# Tuning a minibinder against a YdhG-like protein

The target, a YdhG-like domain-containing protein from Alphaproteobacteria: MAANDGGEGPGMVQSQATSVDDWLDGLAAAERPIFEQLRAACRQELANWEERMQWGMPGYGPSGRDNAVSFNAQKRHIAFYAGPTTVERFRERLAGIDCGKGCVRYRNTDRIDFAVLRAMLRDIHTRGGTMCRS

The starting minibinder, 81 residues long: NILDKIVELFPEAIEMFSDLIDSEKTKKKFKEALEKNMPGVGKVEDGENPEEVRKKFEPEFEKVMQEQMEAYDEEEEKKAQ

Structure prediction before any mutation:
């Protein structure tokens, strides 16, 4: 239990973590369980995709390719980066949830509908991360 | 144009984080951050191997992306208040 772990507060999750395990260990204890649920959903729905840190946050992508989905802890919300195609396809099922062009912002963890989130993950997985063309 | 080079090198990131280029104001901030932190990427010749160039600049790009997404998300949190 090093004092160093207390240097990163909510909404500024460290960008230096080299694994998703290390990233989770850096979260405040109250926040960790919901992100463990997100991780579990990703691992289950994104079969055979690699889990890794990219762009300073946890994410998943086909082996040898960039991550196609990511999530991060922000000061007052969870950011789920599903990309613009998936966000548009699920806009009705995400009614009442703050969404940008390519992201879903969950401000209240009670409002995370994991059935919808898992469906978004399956949609991303079925399309095979088609944004990776280079 | 530095942004054109970035889209060429990191198209997946630009798609996933497309909110950074969705408005002229946000796009300007993103371009300014790229110019400040990655000036060498604008000097890359068209004939160079994209994968080698990508690996060379990826650490700097990741730092810029992290910082810009944090700033963007913080601004969005203030609006949602």

The target site combined a hydrophobic patch (W55, M57, A68, V69 and Y81) with polar surroundings. These included the basic residues K75, R76, K101, R105 and R107, and the acids D66 and D98. The binder met the patch with M16 and F17, reached the target's G100–G102 loop with helix 3, and presented a run of acidic side chains along helix 6.

All structures and binding effects described here were computed, not measured, and may be mistaken.

## 1. E77T

E77T, in binder helix 6, left the modelled interaction about as strong as before, so the starting design was retained. The glutamate had lain against target K75, R76 and H77, hydrogen bonding to the backbone of the first two and to H77. The shorter threonine kept only the R76 packing and the H77 bond, suggesting that glutamate's other contacts added little net benefit.

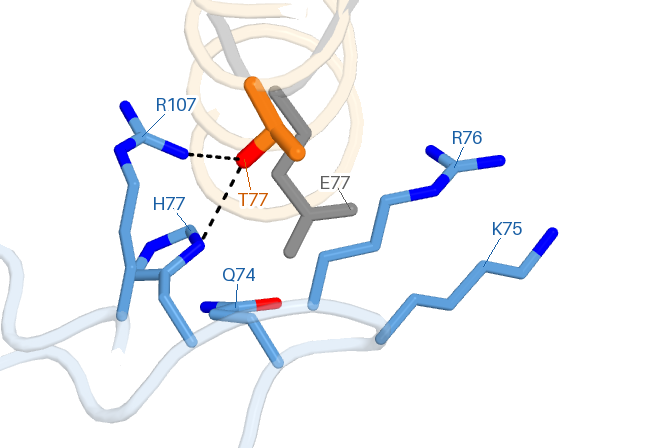
E77T beside target K75, R76 and H77, with the old side chain in gray, the new one in orange and target residues in blue. In every panel, a dashed line is a polar contact in that particular model; a bond that most other predictions lack is treated as absent in the text.

## 2. E77D

The E77D change was expected to enhance affinity, and this mutant became the best design so far. Aspartate gave up target K75 but kept hydrogen bonds to H77 and the R76 backbone, and added a salt bridge with R107. Holding the same charge on a side chain one carbon shorter probably suited this basic pocket better.

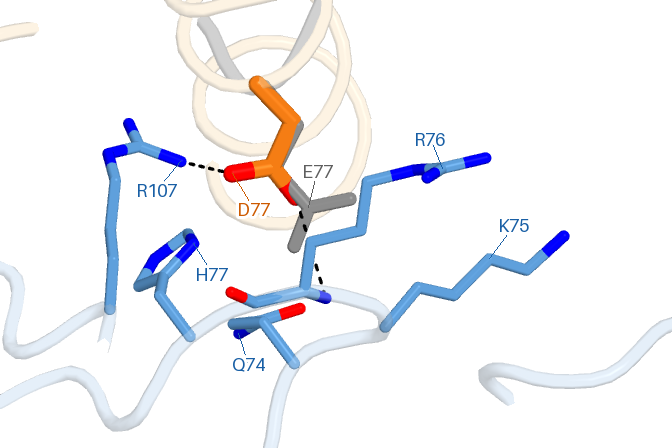
E77D among target K75, R76, H77 and R107.

## 3. F17D

With F17D, the modelled interaction became far weaker, and the change was dropped. The phenylalanine, in the loop after binder helix 2, had nestled against target W55, M57 and Y81. The mutant could not be placed reliably, so its contacts were uncertain. A likely cause was the cost of stripping water from a charged group to put it against a hydrophobic surface.

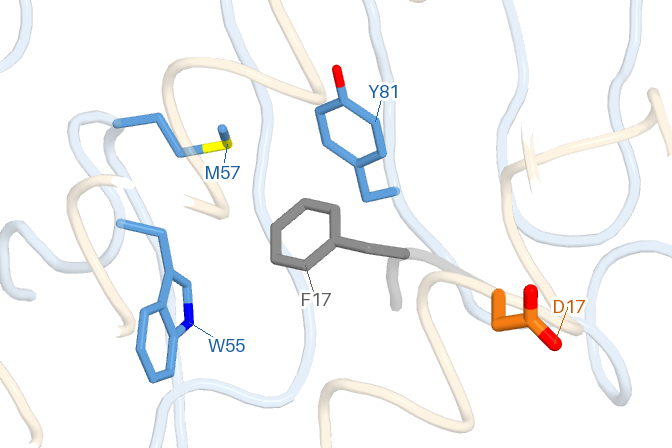
F17D laid onto the earlier design's pose, with target W55, M57 and Y81.

## 4. M16V

M16V, in binder helix 2, was level by the score and was not kept. Methionine had touched target N67, A68, V69 and Y81, whereas valine reached only A68 and Y81. New packing elsewhere, including binder M65 against target W55, may have offset the losses.

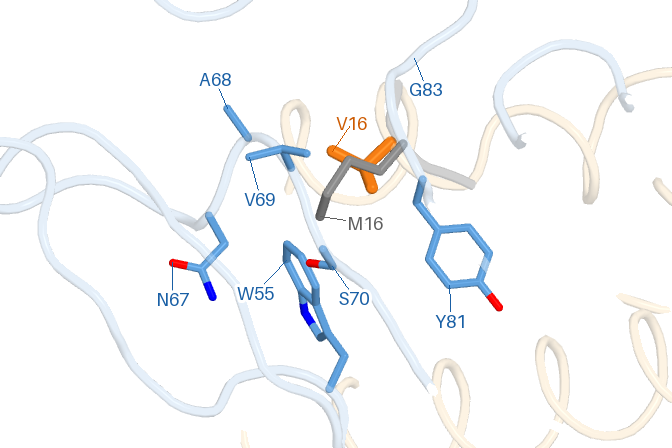
M16V with target N67, A68, V69 and Y81.

## 5. D19N

D19N was expected to reduce affinity sharply and was discarded. From binder helix 3, aspartate had hydrogen bonded to the backbone of target K101 and G102. Asparagine rested against K101 and C103 but made neither bond. Although the two side chains are almost the same size, a carboxylate offers two acceptor oxygens to backbone NH groups, an arrangement that the neutral amide apparently could not replace.

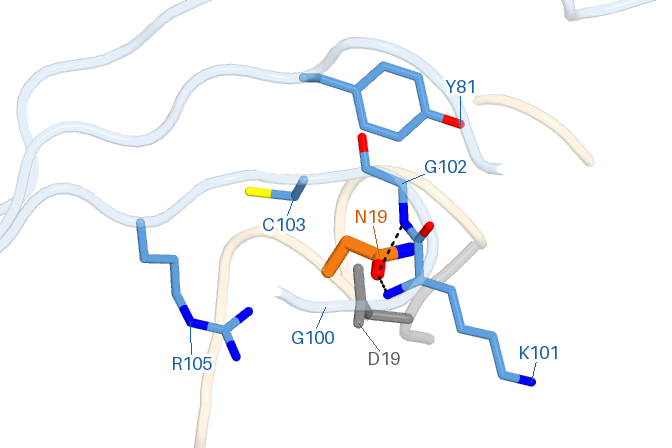
D19N beside target G100, K101, G102 and C103.

## 6. E76F

The E76F mutant was inferior by the score, so glutamate stayed at this helix 6 position. It had formed a salt bridge with target R105, despite sitting near the like charge of D98. Phenylalanine lay against target H77, D98 and R105, but extra packing and relief from repulsion seemingly did not repay the lost charge pair.

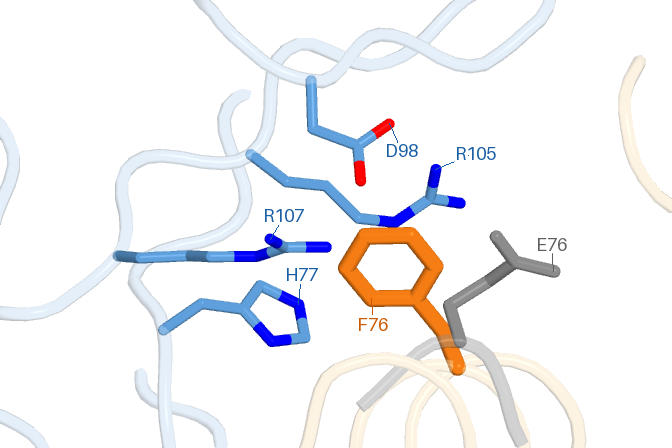
E76F with target H77, D98, R105 and R107.

## 7. M16H

M16H strengthened the modelled interaction and joined E77D in the best design so far. Like methionine, histidine touched target A68, V69 and Y81. It lost N67, but added packing against W55 and a hydrogen bond to S70. A ring able both to pack and to hydrogen bond plausibly offered what methionine and valine could not. Other contacts moved too, with binder E12 gaining a salt bridge to target R65 and binder D22 losing one to target K101.

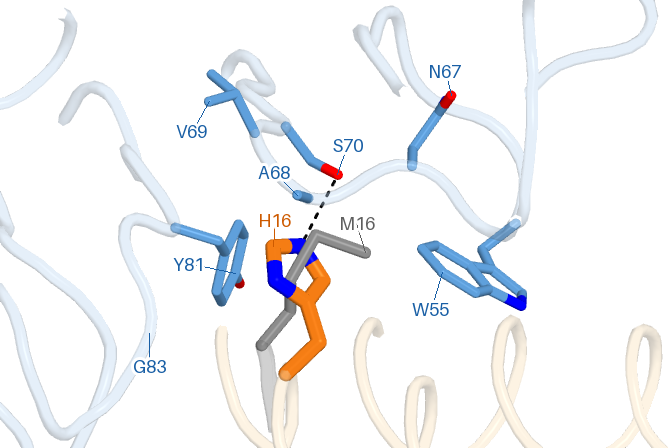
M16H among target W55, A68, V69, S70 and Y81.

## 8. Y72F

The modelled interaction weakened with Y72F, which was set aside. The tyrosine in binder helix 6 had only grazed target G100, C103 and R105, and phenylalanine grazed R105 alone. The missing hydroxyl may have suited these polar surroundings, but such faint contacts did not explain the result.

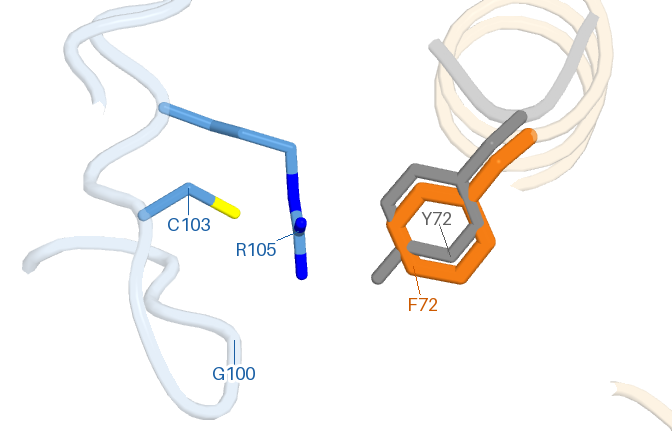
Y72F near target G100, C103 and R105.

## 9. E8F

Predicted affinity was essentially unchanged by E8F, and the change was not adopted. Neither side chain at this position in binder helix 1 made a lasting contact with the target, which probably explained why such different chemistry mattered so little.

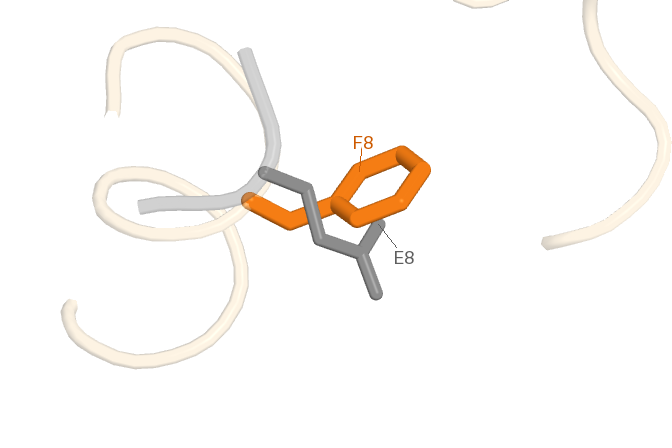
E8F, with no target residue close enough to be drawn.

## 10. F17V

F17V was expected to reduce affinity, so phenylalanine remained. Valine lost the ring's contacts with target W55, M57 and Y81 and formed no consistent ones of its own, although neighbouring binder S18 and D19 gained some. Together with F17D, this suggested that the position needed size and reach as well as hydrophobicity.

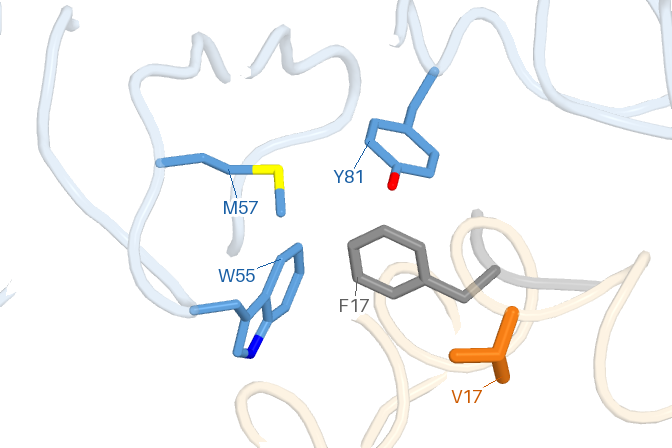
F17V with target W55, M57 and Y81.

## 11. A13K

By the score, A13K roughly tied with the best design so far and did not replace it. Alanine in binder helix 2 had touched target W55, while lysine instead formed a salt bridge with D66. Binder E12 meanwhile lost its salt bridge to target R65, one of several nearby gains and losses that may have cancelled out.

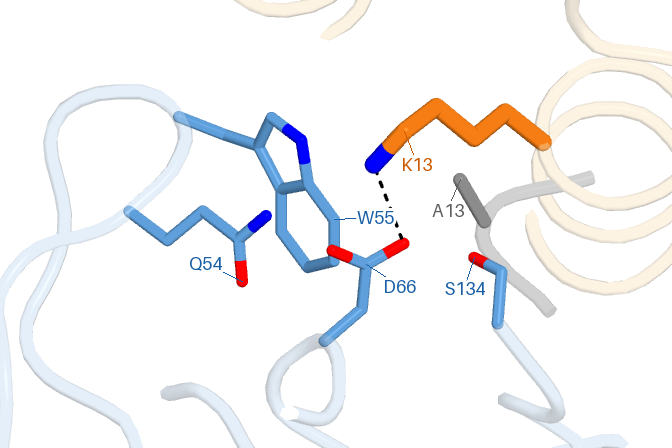
A13K near target Q54, W55 and D66.

## 12. E74Y

E74Y made the modelled interaction much weaker and was rejected. In the best design so far, this helix 6 glutamate only brushed target Q74. Tyrosine packed against target H77, D98 and R105 and hydrogen bonded to D98, but the binder shifted, losing hydrogen bonds to target Q54 and the G56 backbone. The new local contacts may have come at the expense of the overall fit.

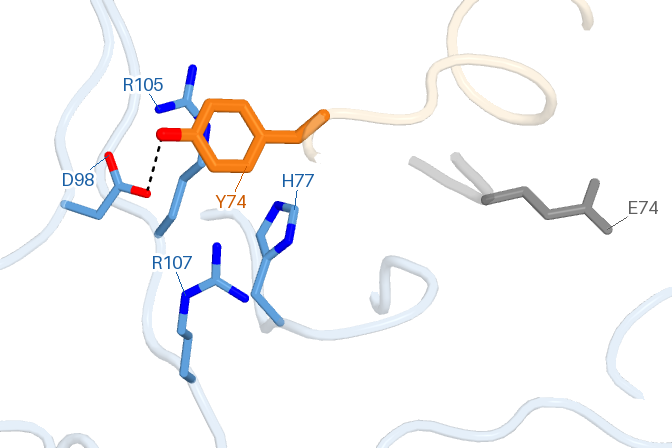
E74Y with target H77, D98 and R105, the old binder laid onto the new pose.

## 13. D77Y

D77Y was far inferior by the score and was not carried forward. Aspartate had sat along target Q74 through H77, hydrogen bonding to H77 and to the backbone of R76 and H77. Tyrosine leaned on R76 and R107 without those bonds, and the binder changed position. A bulky neutral ring seemed a poor substitute for a compact acid here.

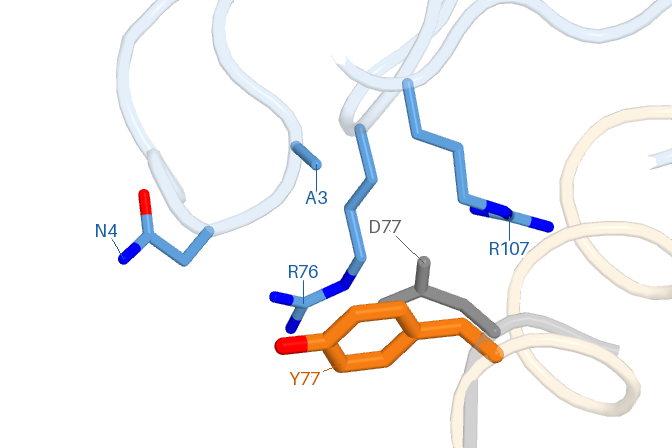
D77Y with target R76 and R107, the old binder laid onto the new pose.

## 14. D73E

D73E was expected to enhance affinity and was carried forward with M16H and E77D. Aspartate in binder helix 6 had touched target Q74 and hydrogen bonded to Y81. Glutamate kept both contacts, packed against H77 and Y81, and added a hydrogen bond to H77 and a salt bridge with R105. The extra carbon probably brought these partners within reach. Binder D77 also regained its salt bridge with target R107, which had been absent in the preceding design.

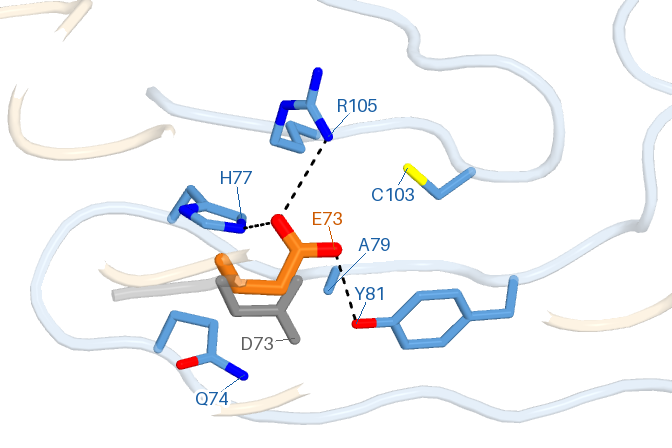
D73E among target Q74, H77, Y81 and R105.

## 15. D77W

A much weaker modelled interaction followed from D77W, so aspartate stayed. Tryptophan still lay against target R76, but lost the hydrogen bonds to R76 and H77 and the salt bridge with R107. As with tyrosine, aromatic bulk appeared unable to make up for a close polar fit.

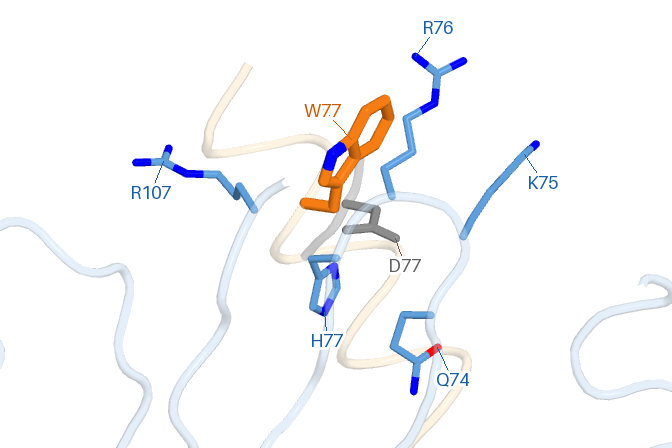
D77W beside target R76, H77 and R107.

## 16. G47S

G47S made no appreciable difference to expected affinity and was left out. The position lay in a binder loop where neither glycine nor serine steadily engaged the target, consistent with the neutral outcome.

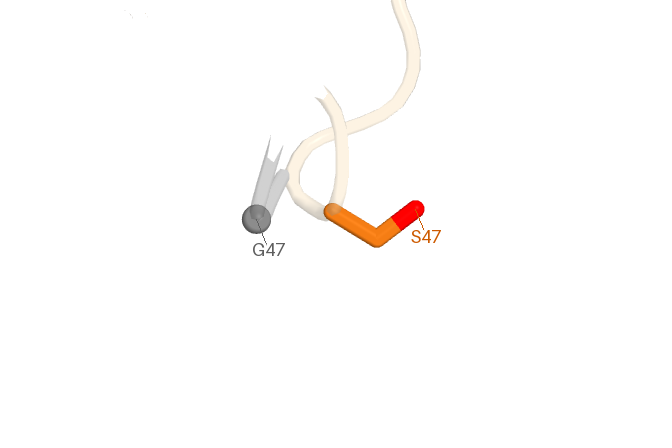
G47S, with the old binder laid onto the new pose and no target residue near enough to be drawn.

## The final design and what the target favored

The best design overall carried M16H, D73E and E77D: NILDKIVELFPEAIEHFSDLIDSEKTKKKFKEALEKNMPGVGKVEDGENPEEVRKKFEPEFEKVMQEQMEAYEEEEDKKAQ

It was far superior to the starting design by the score, and its interface was predicted with confidence.

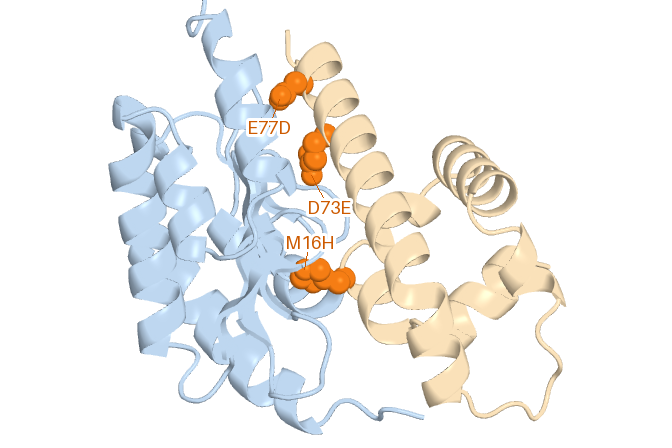
The whole final complex, with the target in pale blue, the binder in pale orange and the side chains changed by M16H, D73E and E77D as orange spheres.

At the hydrophobic patch, the predictions favored a large aromatic side chain at binder position 17, against target W55, M57 and Y81. Beside it, they favored a histidine at 16 that could pack while hydrogen bonding to target S70.

Around the patch, they favored acids of suitable length. Binder D19 engaged the backbone of target K101 and G102, binder E73 reached target H77, Y81 and R105, binder E76 paired with target R105, and the shorter binder D77 fitted among target R76, H77 and R107. Tyrosine was preferred to phenylalanine at binder 72, and in the final design it hydrogen bonded to target R105.

The predictions argued against a small or charged residue at binder 17, a neutral amide at 19, and aromatic replacements for the acids at 74, 76 and 77, even where a ring added contacts. The changes tried at 8 and 47, away from the interface, offered no predicted gain.